# Side-chain replacements in a minibinder against a bacterial transcriptional regulator

A methionine carried on a loop is the most distinctive residue of this site on a bacterial transcriptional regulator. Around it lie glycine-rich loops, an arginine and a helical surface bearing a second methionine.

Target sequence, possibly one domain of the protein: MITVVIADRLGKGQNVAKGVEAAGGRAVVVPGMGADMRLGDVMQQENADLGISFCGSGGAGALTAATKYGYTERHGMRSIEEGVTAIEDGNTVLGFGFMDQEELGKRLTEAYIKKYGE

Starting minibinder, 79 residues: SSPAERERARIVDEEARRNLEEAKRAFKEFVRENRKHPALARFVGRDLLDDLEALGASPEILRVMREAAEEELREMERQ

Structure prediction before any mutation:
């Protein structure tokens, strides 16, 4: 079972979390205005496979996690398809605009499992 | 405006002020921990402002946050 940490400062990361769970992953939502600053810390604590960040700036949590812990990141994404491509390209911390959508969580989890499962 | 509308506005403002205080604290701590990464700190500060705005923060609250973030960034750059 893969673990996906979600930093969504709007306090709603539940839709993405639901999608992660529907695809067979474990979702951990990081709440609060400091969520993007703590994303990497929580990923370390949970031994997470994937990190997802949301904000108006395109996912600052991906940058903070990469800077602190060396994750390979992609941020500034505005579509599910960009996120799937980022996973296929080997990124494990992903930053988006405000996209708290069940389908995003599901599709990203499926893409991760497809690339790294088996 | 109706009493219900005024109560709703009060609730939104209280939440925005709590979010403001949380953002200020989180940013100050982040800057302290990441003094060697001023470009990242600046990006995170901008990100916090965008999030406060998305949560309904008034222009006054955004101004207070912007001023607080700029002060932290100036202090960091004096190192």
């Amino acid at each position: 079972m893969i673990t996906v940490v979600i930093a969504d400062r709007l306090g709603k990361g539940q839709n993405v979390a639901k999608g992660v769970e529907a695809a067979g992953g474990r979702a951990v939502v990081v709440p609060g205005m400091g969520a993007d600053m703590r994303l990497g810390d929580v990923m370390q604590q949970e031994n997470a496979d994937l990190g997802i960040s949301f904000c108006g700036s395109g996912g600052a949590g991906a940058l903070t996690a990469a800077t602190k812990y060396g994750y390979t990141e992609r941020h500034g994404m505005r579509s599910i398809e960009e996120g799937v491509t980022a996973i296929e390209d080997g990124n494990t911390v992903l930053g988006f605009g405000f996209m708290d959508q069940e389908e995003l969580g599901k599709r990203l989890t499926e893409a991760y499992i497809k690339k790294y499962g088996e | 405006s109706s009493p219900a509308e005024r109560e709703r506005a009060r609730i939104v403002d209280e939440e925005a002020r709590r979010n403001l205080e949380e953002a200020k604290r989180a940013f100050k701590e982040f800057v302290r921990e990441n003094r060697k990464h001023p470009a990242l700190a600046r990006f995170v500060g901008r990100d916090l402002l965008d999030d406060l705005e998305a949560l309904g923060a008034s222009p006054e609250i955004l101004r207070v946050m912007r001023e607080a973030a700029e002060e932290e960034l100036r202090e960091m750059e004096r190192q």

Nothing here is measured experimentally; all structures and binding effects are computational predictions.

At the start, binder helix 1 runs past target Met33, Met37 and Lys68, while binder helix 2 reaches from target Thr67 to Arg9 and Leu10. Each trial applies one or more replacements to the working design, the best binder so far, and is judged against it.

## The two contact helices

Trial 1 concerns E33T, and predicted binding worsens. Binder Glu33, in helix 1, forms a salt bridge with target Lys68, whereas threonine finds no lasting partner. The shorter, neutral side chain probably cannot substitute for that charge pair, and Glu33 stays.

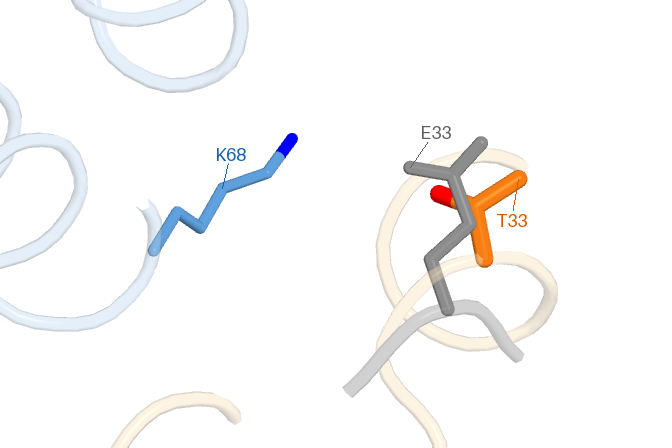
E33T beside target Lys68, with the old side chain in gray, the new one in orange and the target in blue. Throughout, dashed lines are the polar contacts of just the one model drawn; the discussion ignores those that don't recur across predictions.

If A23Y, F43T, D47K and L55F are applied together in trial 2, predicted binding falls sharply. Beforehand, binder Ala23 touches target Met33, binder Phe43 lies against target Ser57, Ala60 and Leu63, and binder Leu55 meets target Leu10. Binder Asp47 pairs with target Arg9, which a lysine might repel. However, the variant cannot be placed reliably, so no single replacement can be blamed, and none is kept.

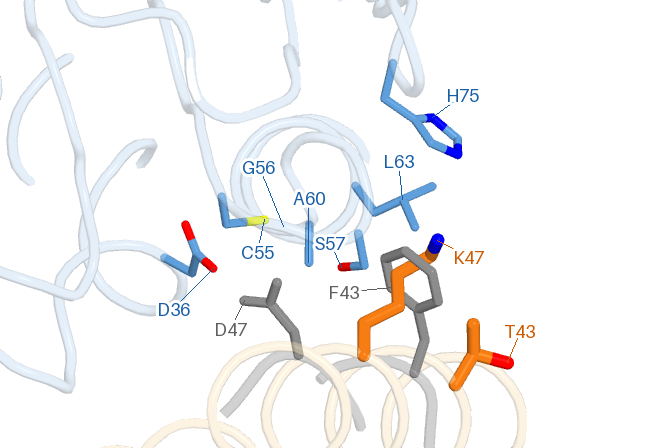
D47K and F43T with nearby target residues, including Asp36, Ser57, Ala60 and Leu63.

In trial 3, A41V renders the binder stickier toward the target in the prediction. Neither alanine nor valine at this helix 2 position makes steady target contact. Nearby, binder Phe43 moves from target Ser57 to Gly59, and binder Val44 gains target Ala60. Binder Asp47 loses its hydrogen bond to target Ser57, and binder Leu48 leaves target Met33. The benefit seems indirect, perhaps a reseating of the helix. Val41 enters the working design.

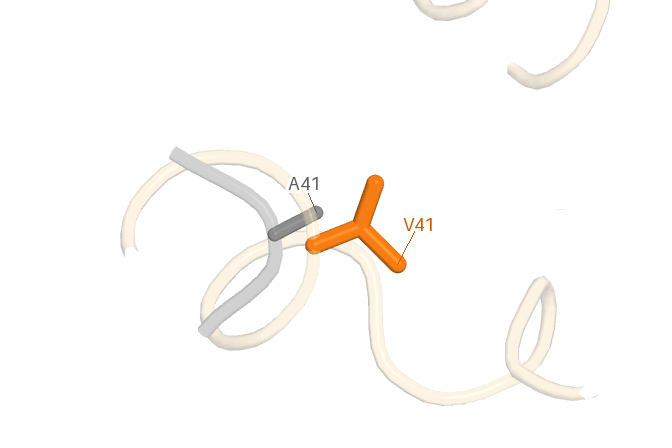
A41V, with no target residue close enough to be drawn.

Trial 4, N19D, seems to hurt predicted binding. Like the asparagine before it, binder Asp19 in helix 1 touches target Met33, and it adds a hydrogen bond to that residue's backbone. Binder Glu22 meanwhile loses its own bond to that backbone and its contacts with target Gly32 and Met33. The two carboxylates may compete for the loop in this setting. Asn19 stays.

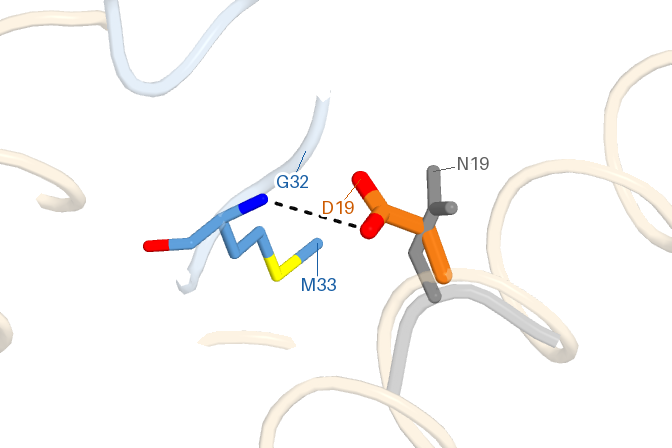
N19D near target Gly32 and Met33, with the old binder laid onto the new pose.

Judged against the working design, L40F in trial 5 confers greatly diminished predicted binding. Binder Leu40, in helix 2, nestles among target Leu63, Thr64 and Thr67, while the variant has no dependable bound arrangement. Phenylalanine is also hydrophobic, so its bulk and shape are the likelier difficulty. Leu40 is retained.

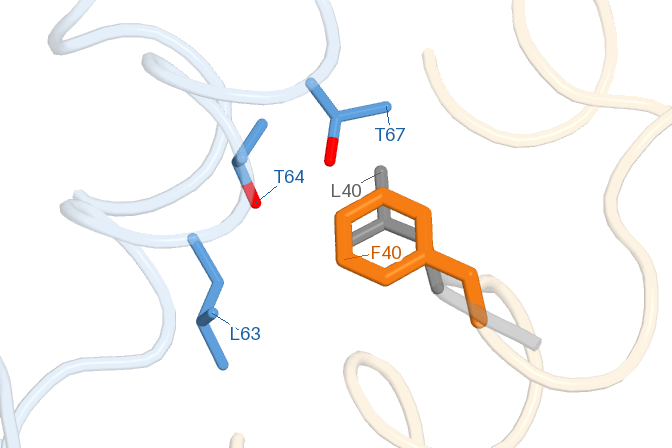
L40F with target Leu63, Thr64 and Thr67.

## Helix 1 and the target methionines

Trial 6 concerns F30P, and predicted binding worsens greatly. Binder Phe30 spans target Met37 and Thr64, but proline reaches only Met37. The binder shifts, gaining contacts through its Glu33 and Asn34 while its Asn19 and Glu22 lose contacts with the target Met33 loop. Proline lacks a backbone amide hydrogen and may also distort helix 1. It is not kept.

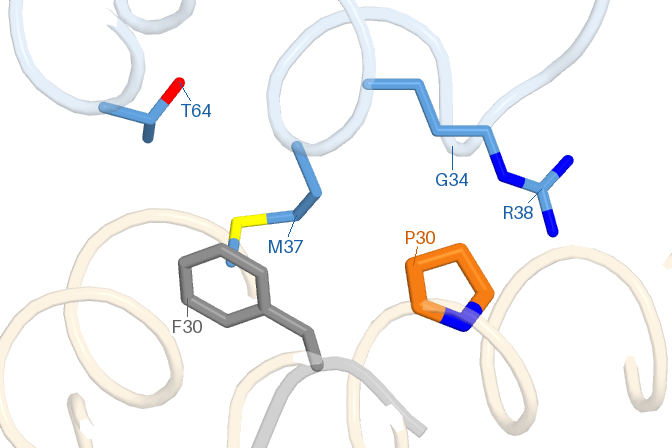
F30P with target Gly34, Met37, Arg38 and Thr64.

If E22W is applied in trial 7, binding is expected to drop steeply. Binder Glu22 rests against target Gly32 and Met33 and hydrogen-bonds to the Met33 backbone. The variant yields no trustworthy complex, plausibly because a bulky indole cannot reproduce the carboxylate's fit against the loop. Glu22 remains.

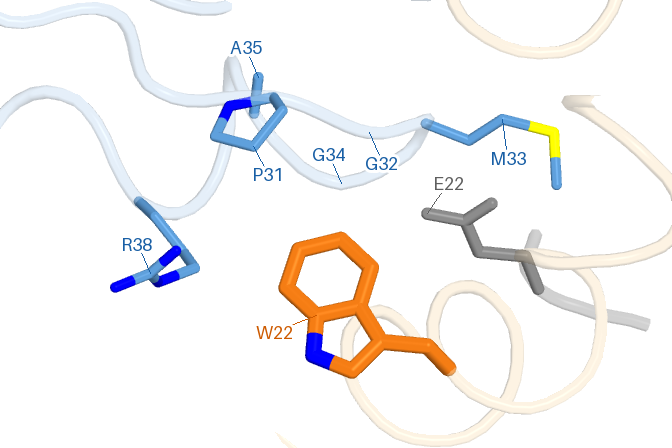
E22W beside the target segment from Pro31 to Ala35, together with Arg38.

In trial 8, F30S leaves the modelled binder far less sticky. Serine keeps target Met37 but loses Thr64, and binder Asn19 and Glu22 again give up contacts with the target Met33 loop. The resemblance to proline suggests that losing the ring's reach unsettles helix 1 well beyond this position. The working design is unchanged.

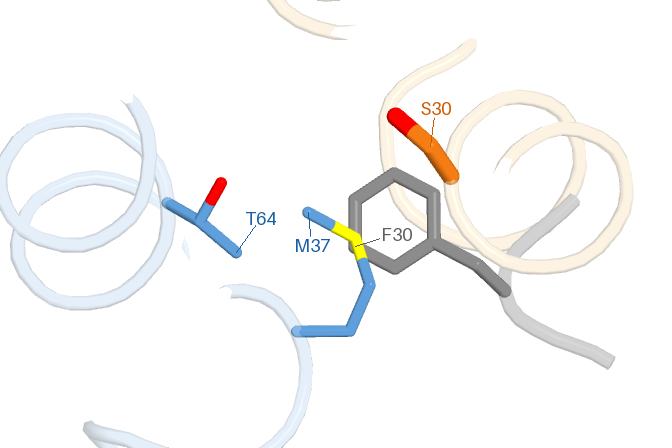
F30S with target Met37 and Thr64.

## Hydrophobic contacts and their polar borders

Trial 9 combines E22K, L40E, D50H and L55A, which severely hurt predicted binding and are discarded. The set reverses the charge of binder Glu22 at the target Met33 loop, puts a charge where binder Leu40 meets target Leu63, and shortens binder Leu55, which touches target Leu10 and Met33. Binder Asp50 has no stable contact beforehand. No reliable pose emerges, and these plausible costs cannot be separated.

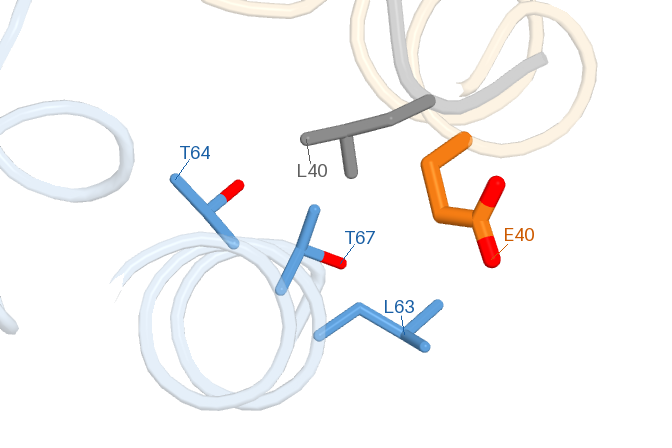
L40E with target Leu63, Thr64 and Thr67.

Relative to the working design, L52R in trial 10 confers diminished predicted binding. Binder Leu52, in helix 2, touches target Met33, whereas arginine makes no persistent contact. Binder Ala26 and Leu48 also lose target Met37. A charged group appears to be a poor substitute beside the nonpolar methionine, and Leu52 stays.

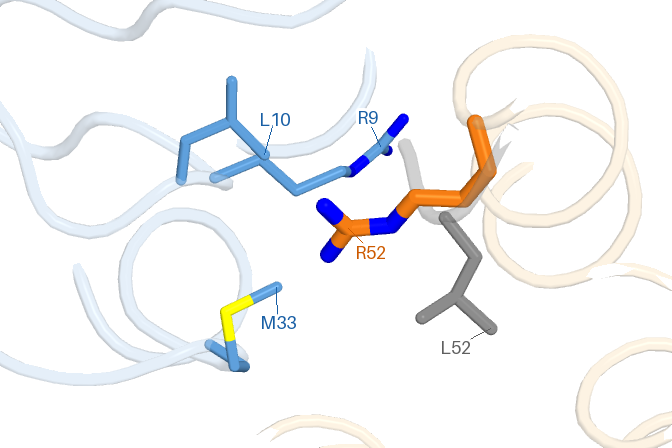
L52R with target Arg9, Leu10 and Met33.

Trial 11 concerns F30L, K36R, G45A and V64E, and predicted binding worsens. Binder Leu30 keeps target Met37 but lacks the phenylalanine's contact with target Thr64. The other binder positions, in a loop, helix 2 and helix 3 respectively, make no steady target contact before or after. Position 30 is thus a plausible cause, though it is not isolated. The set is dropped.

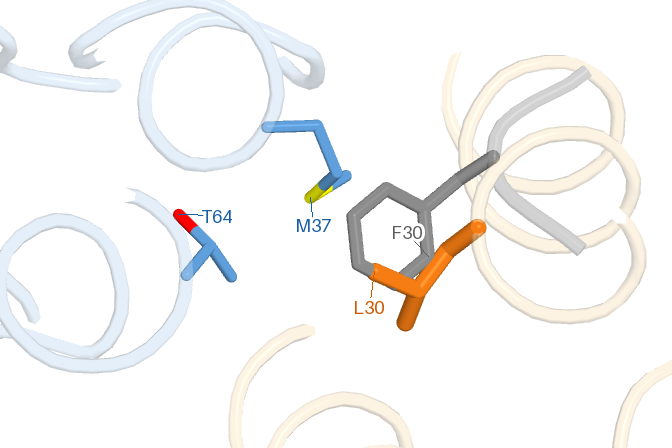
F30L with target Met37 and Thr64.

If E22D, A26L, E33Q and D47L are applied in trial 12, predicted binding goes far down. In the working design, binder Glu22 holds the target Met33 backbone, binder Ala26 touches target Met37, and binder Asp47 touches target Ala60. Binder Glu33 and Asp47 also lie near target Asp41 and Asp36, respectively, so any relief of repulsion is apparently outweighed. Without a credible pose the cause stays unresolved, and nothing is carried forward.

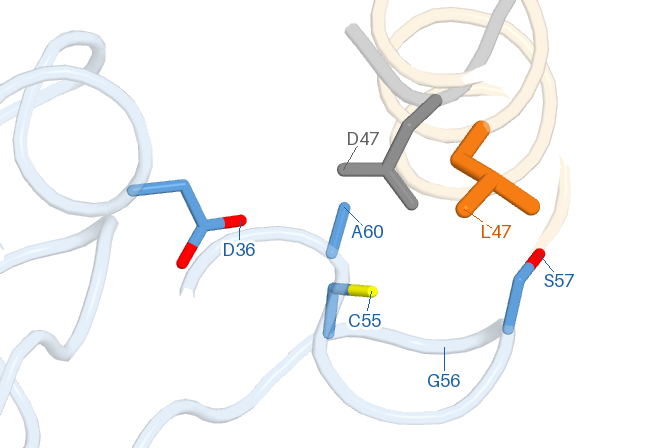
D47L with target Asp36, Cys55, Gly56, Ser57 and Ala60.

In trial 13, F30I makes the binder much less sticky in the prediction. Phenylalanine bridges target Met37 and Thr64, but the isoleucine variant has no well-defined position on the target and is set aside. Hydrophobicity alone seems insufficient here, since a branched side chain has neither the flatness nor the reach of a ring.

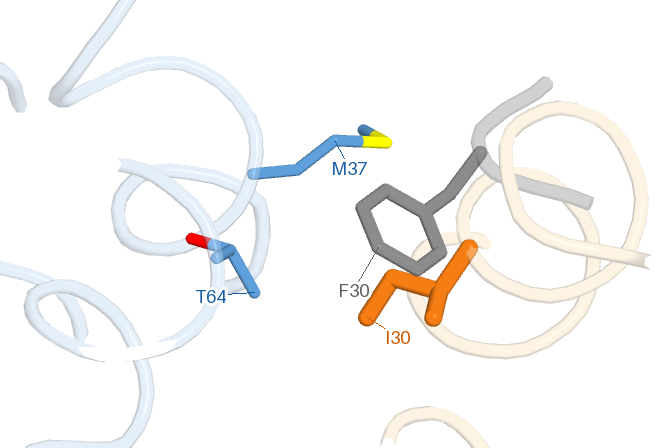
F30I with target Met37 and Thr64.

Trial 14, L48R, appears to hurt computed binding. In helix 2, arginine preserves the leucine's contact with target Met37 and adds a hydrogen bond to the target Met33 backbone, but brings positive charge close to target Arg9. Binder Ala26 and Leu52 also lose their methionine contacts. Repulsion and lost packing probably outweigh the new hydrogen bonding, and Leu48 stays.

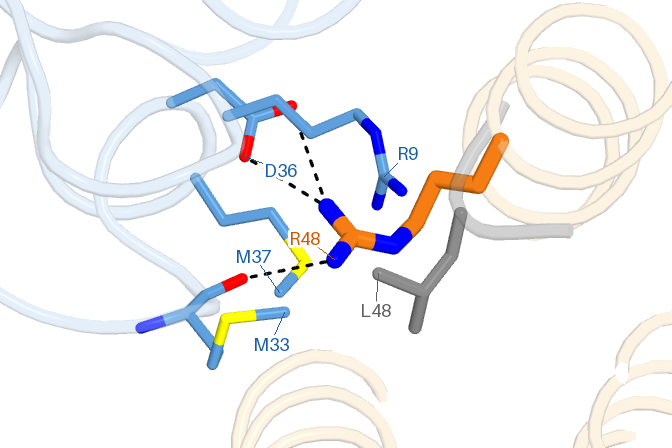
L48R with target Arg9, Met33, Asp36 and Met37.

Judged against the working design, F30H in trial 15 confers greatly improved predicted binding. Histidine touches both target Met37 and Thr64, as phenylalanine does. In helix 2, binder Asp47 regains its hydrogen bond to target Ser57, and binder Asp51 gains a hydrogen bond to the target Gly56 backbone and contact with target Phe98. Some packing against target Gly32, Met37 and Ala60 is lost elsewhere. A smaller, more polar ring may let the helices settle differently, although the local contacts do not explain so large a gain. His30 joins Val41 in the working design.

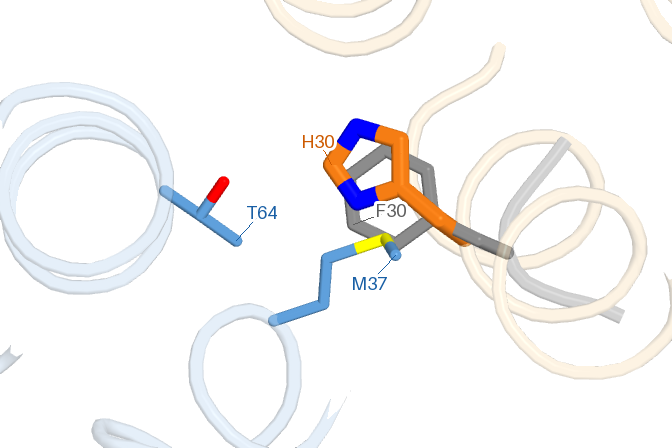
F30H with target Met37 and Thr64.

## Charged positions around the interface

Trial 16 concerns E15Q, N19D, V64E and E72D, and predicted binding improves. Binder Asp19 touches target Met33, as asparagine does, and binder Phe27 gains target Met37. Binder positions 15, in helix 1, and 64 and 72, in helix 3, have no steady target contact in either form. Unlike in trial 4, binder Glu22 keeps its hold on the loop, so the effect of N19D may depend on its surroundings. No single replacement can be credited, and all four are carried forward.

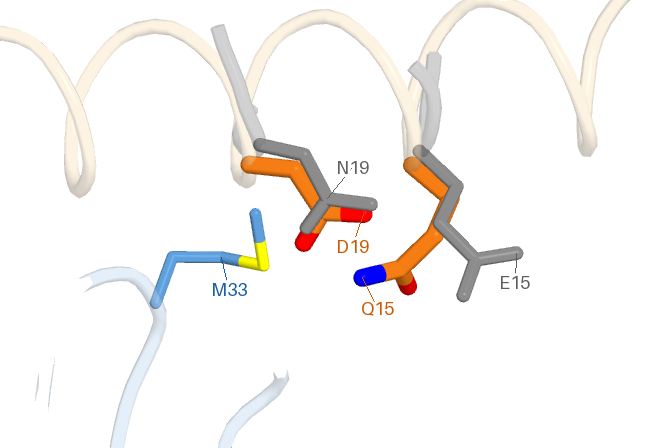
N19D and E15Q with target Met33.

If A26E is applied in trial 17, predicted binding stays about flat. Binder Ala26, in helix 1, now touches target Gly34, whereas glutamate lies against target Arg38 and forms a salt bridge with it. The cost of stripping water from the charges may cancel their attraction. The working design keeps Ala26.

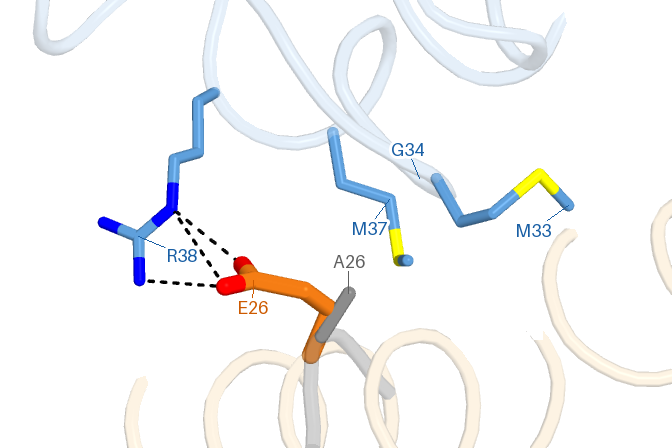
A26E with target Met33, Gly34, Met37 and Arg38.

In trial 18, E22R, H30Y, H37L and D47S render the modelled binder less sticky. Binder Arg22 still touches target Met33 but lacks the backbone hydrogen bond. Binder Ser47 hydrogen-bonds to target Arg9, without the aspartate's salt bridge or its bond to target Ser57. Binder Tyr30 keeps target Met37 and Thr64 and adds a hydrogen bond to the latter, while binder Leu37, in the loop, keeps target Thr67. Binder Phe27 loses target Met37. Removing the two carboxylates may explain the decline, but the effects are not separated, and the set is not kept.

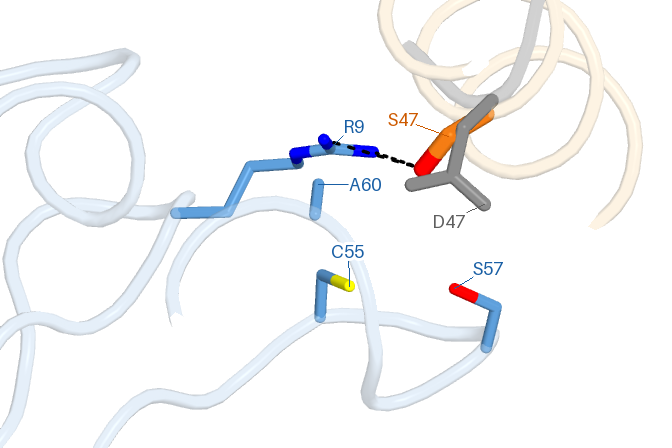
D47S with target Arg9, Cys55, Ser57 and Ala60.

## The whole interface

The best design comes from trial 16 and carries E15Q, N19D, F30H, A41V, V64E and E72D. It is predicted to bind far better than the starting design, with a confidently modelled interface.

Final sequence: SSPAERERARIVDEQARRDLEEAKRAFKEHVRENRKHPALVRFVGRDLLDDLEALGASPEILREMREAAEEDLREMERQ

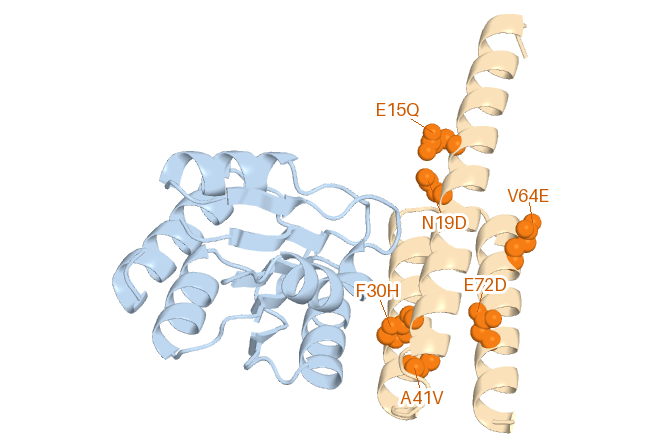
The whole final complex, with the target in pale blue, the binder in pale orange and side chains that differ from the start as orange spheres.

On helix 1, the predictions favor a ring at binder position 30 that spans target Met37 and Thr64, with histidine the best of those tried. They also favor binder Glu22 at the target Met33 backbone and binder Glu33 opposite target Lys68. An extra salt bridge from binder position 26 brings no evident benefit.

On helix 2, they favor leucine at position 40 against target Leu63, Thr64 and Thr67, and valine at position 41, apparently acting indirectly. Binder Phe43, Val44 and Leu55 supply further nonpolar contact, while binder Asp47 and Asp51 pair with target Arg9, although none of these is tested alone.

The predictions disfavor proline, serine or isoleucine at binder position 30, tryptophan at 22, phenylalanine at 40, and arginine in place of binder Leu48 or Leu52. Overall, they favor closely fitted side chains over the target's helical surface, bordered by carboxylates that meet its basic residues and loop backbone.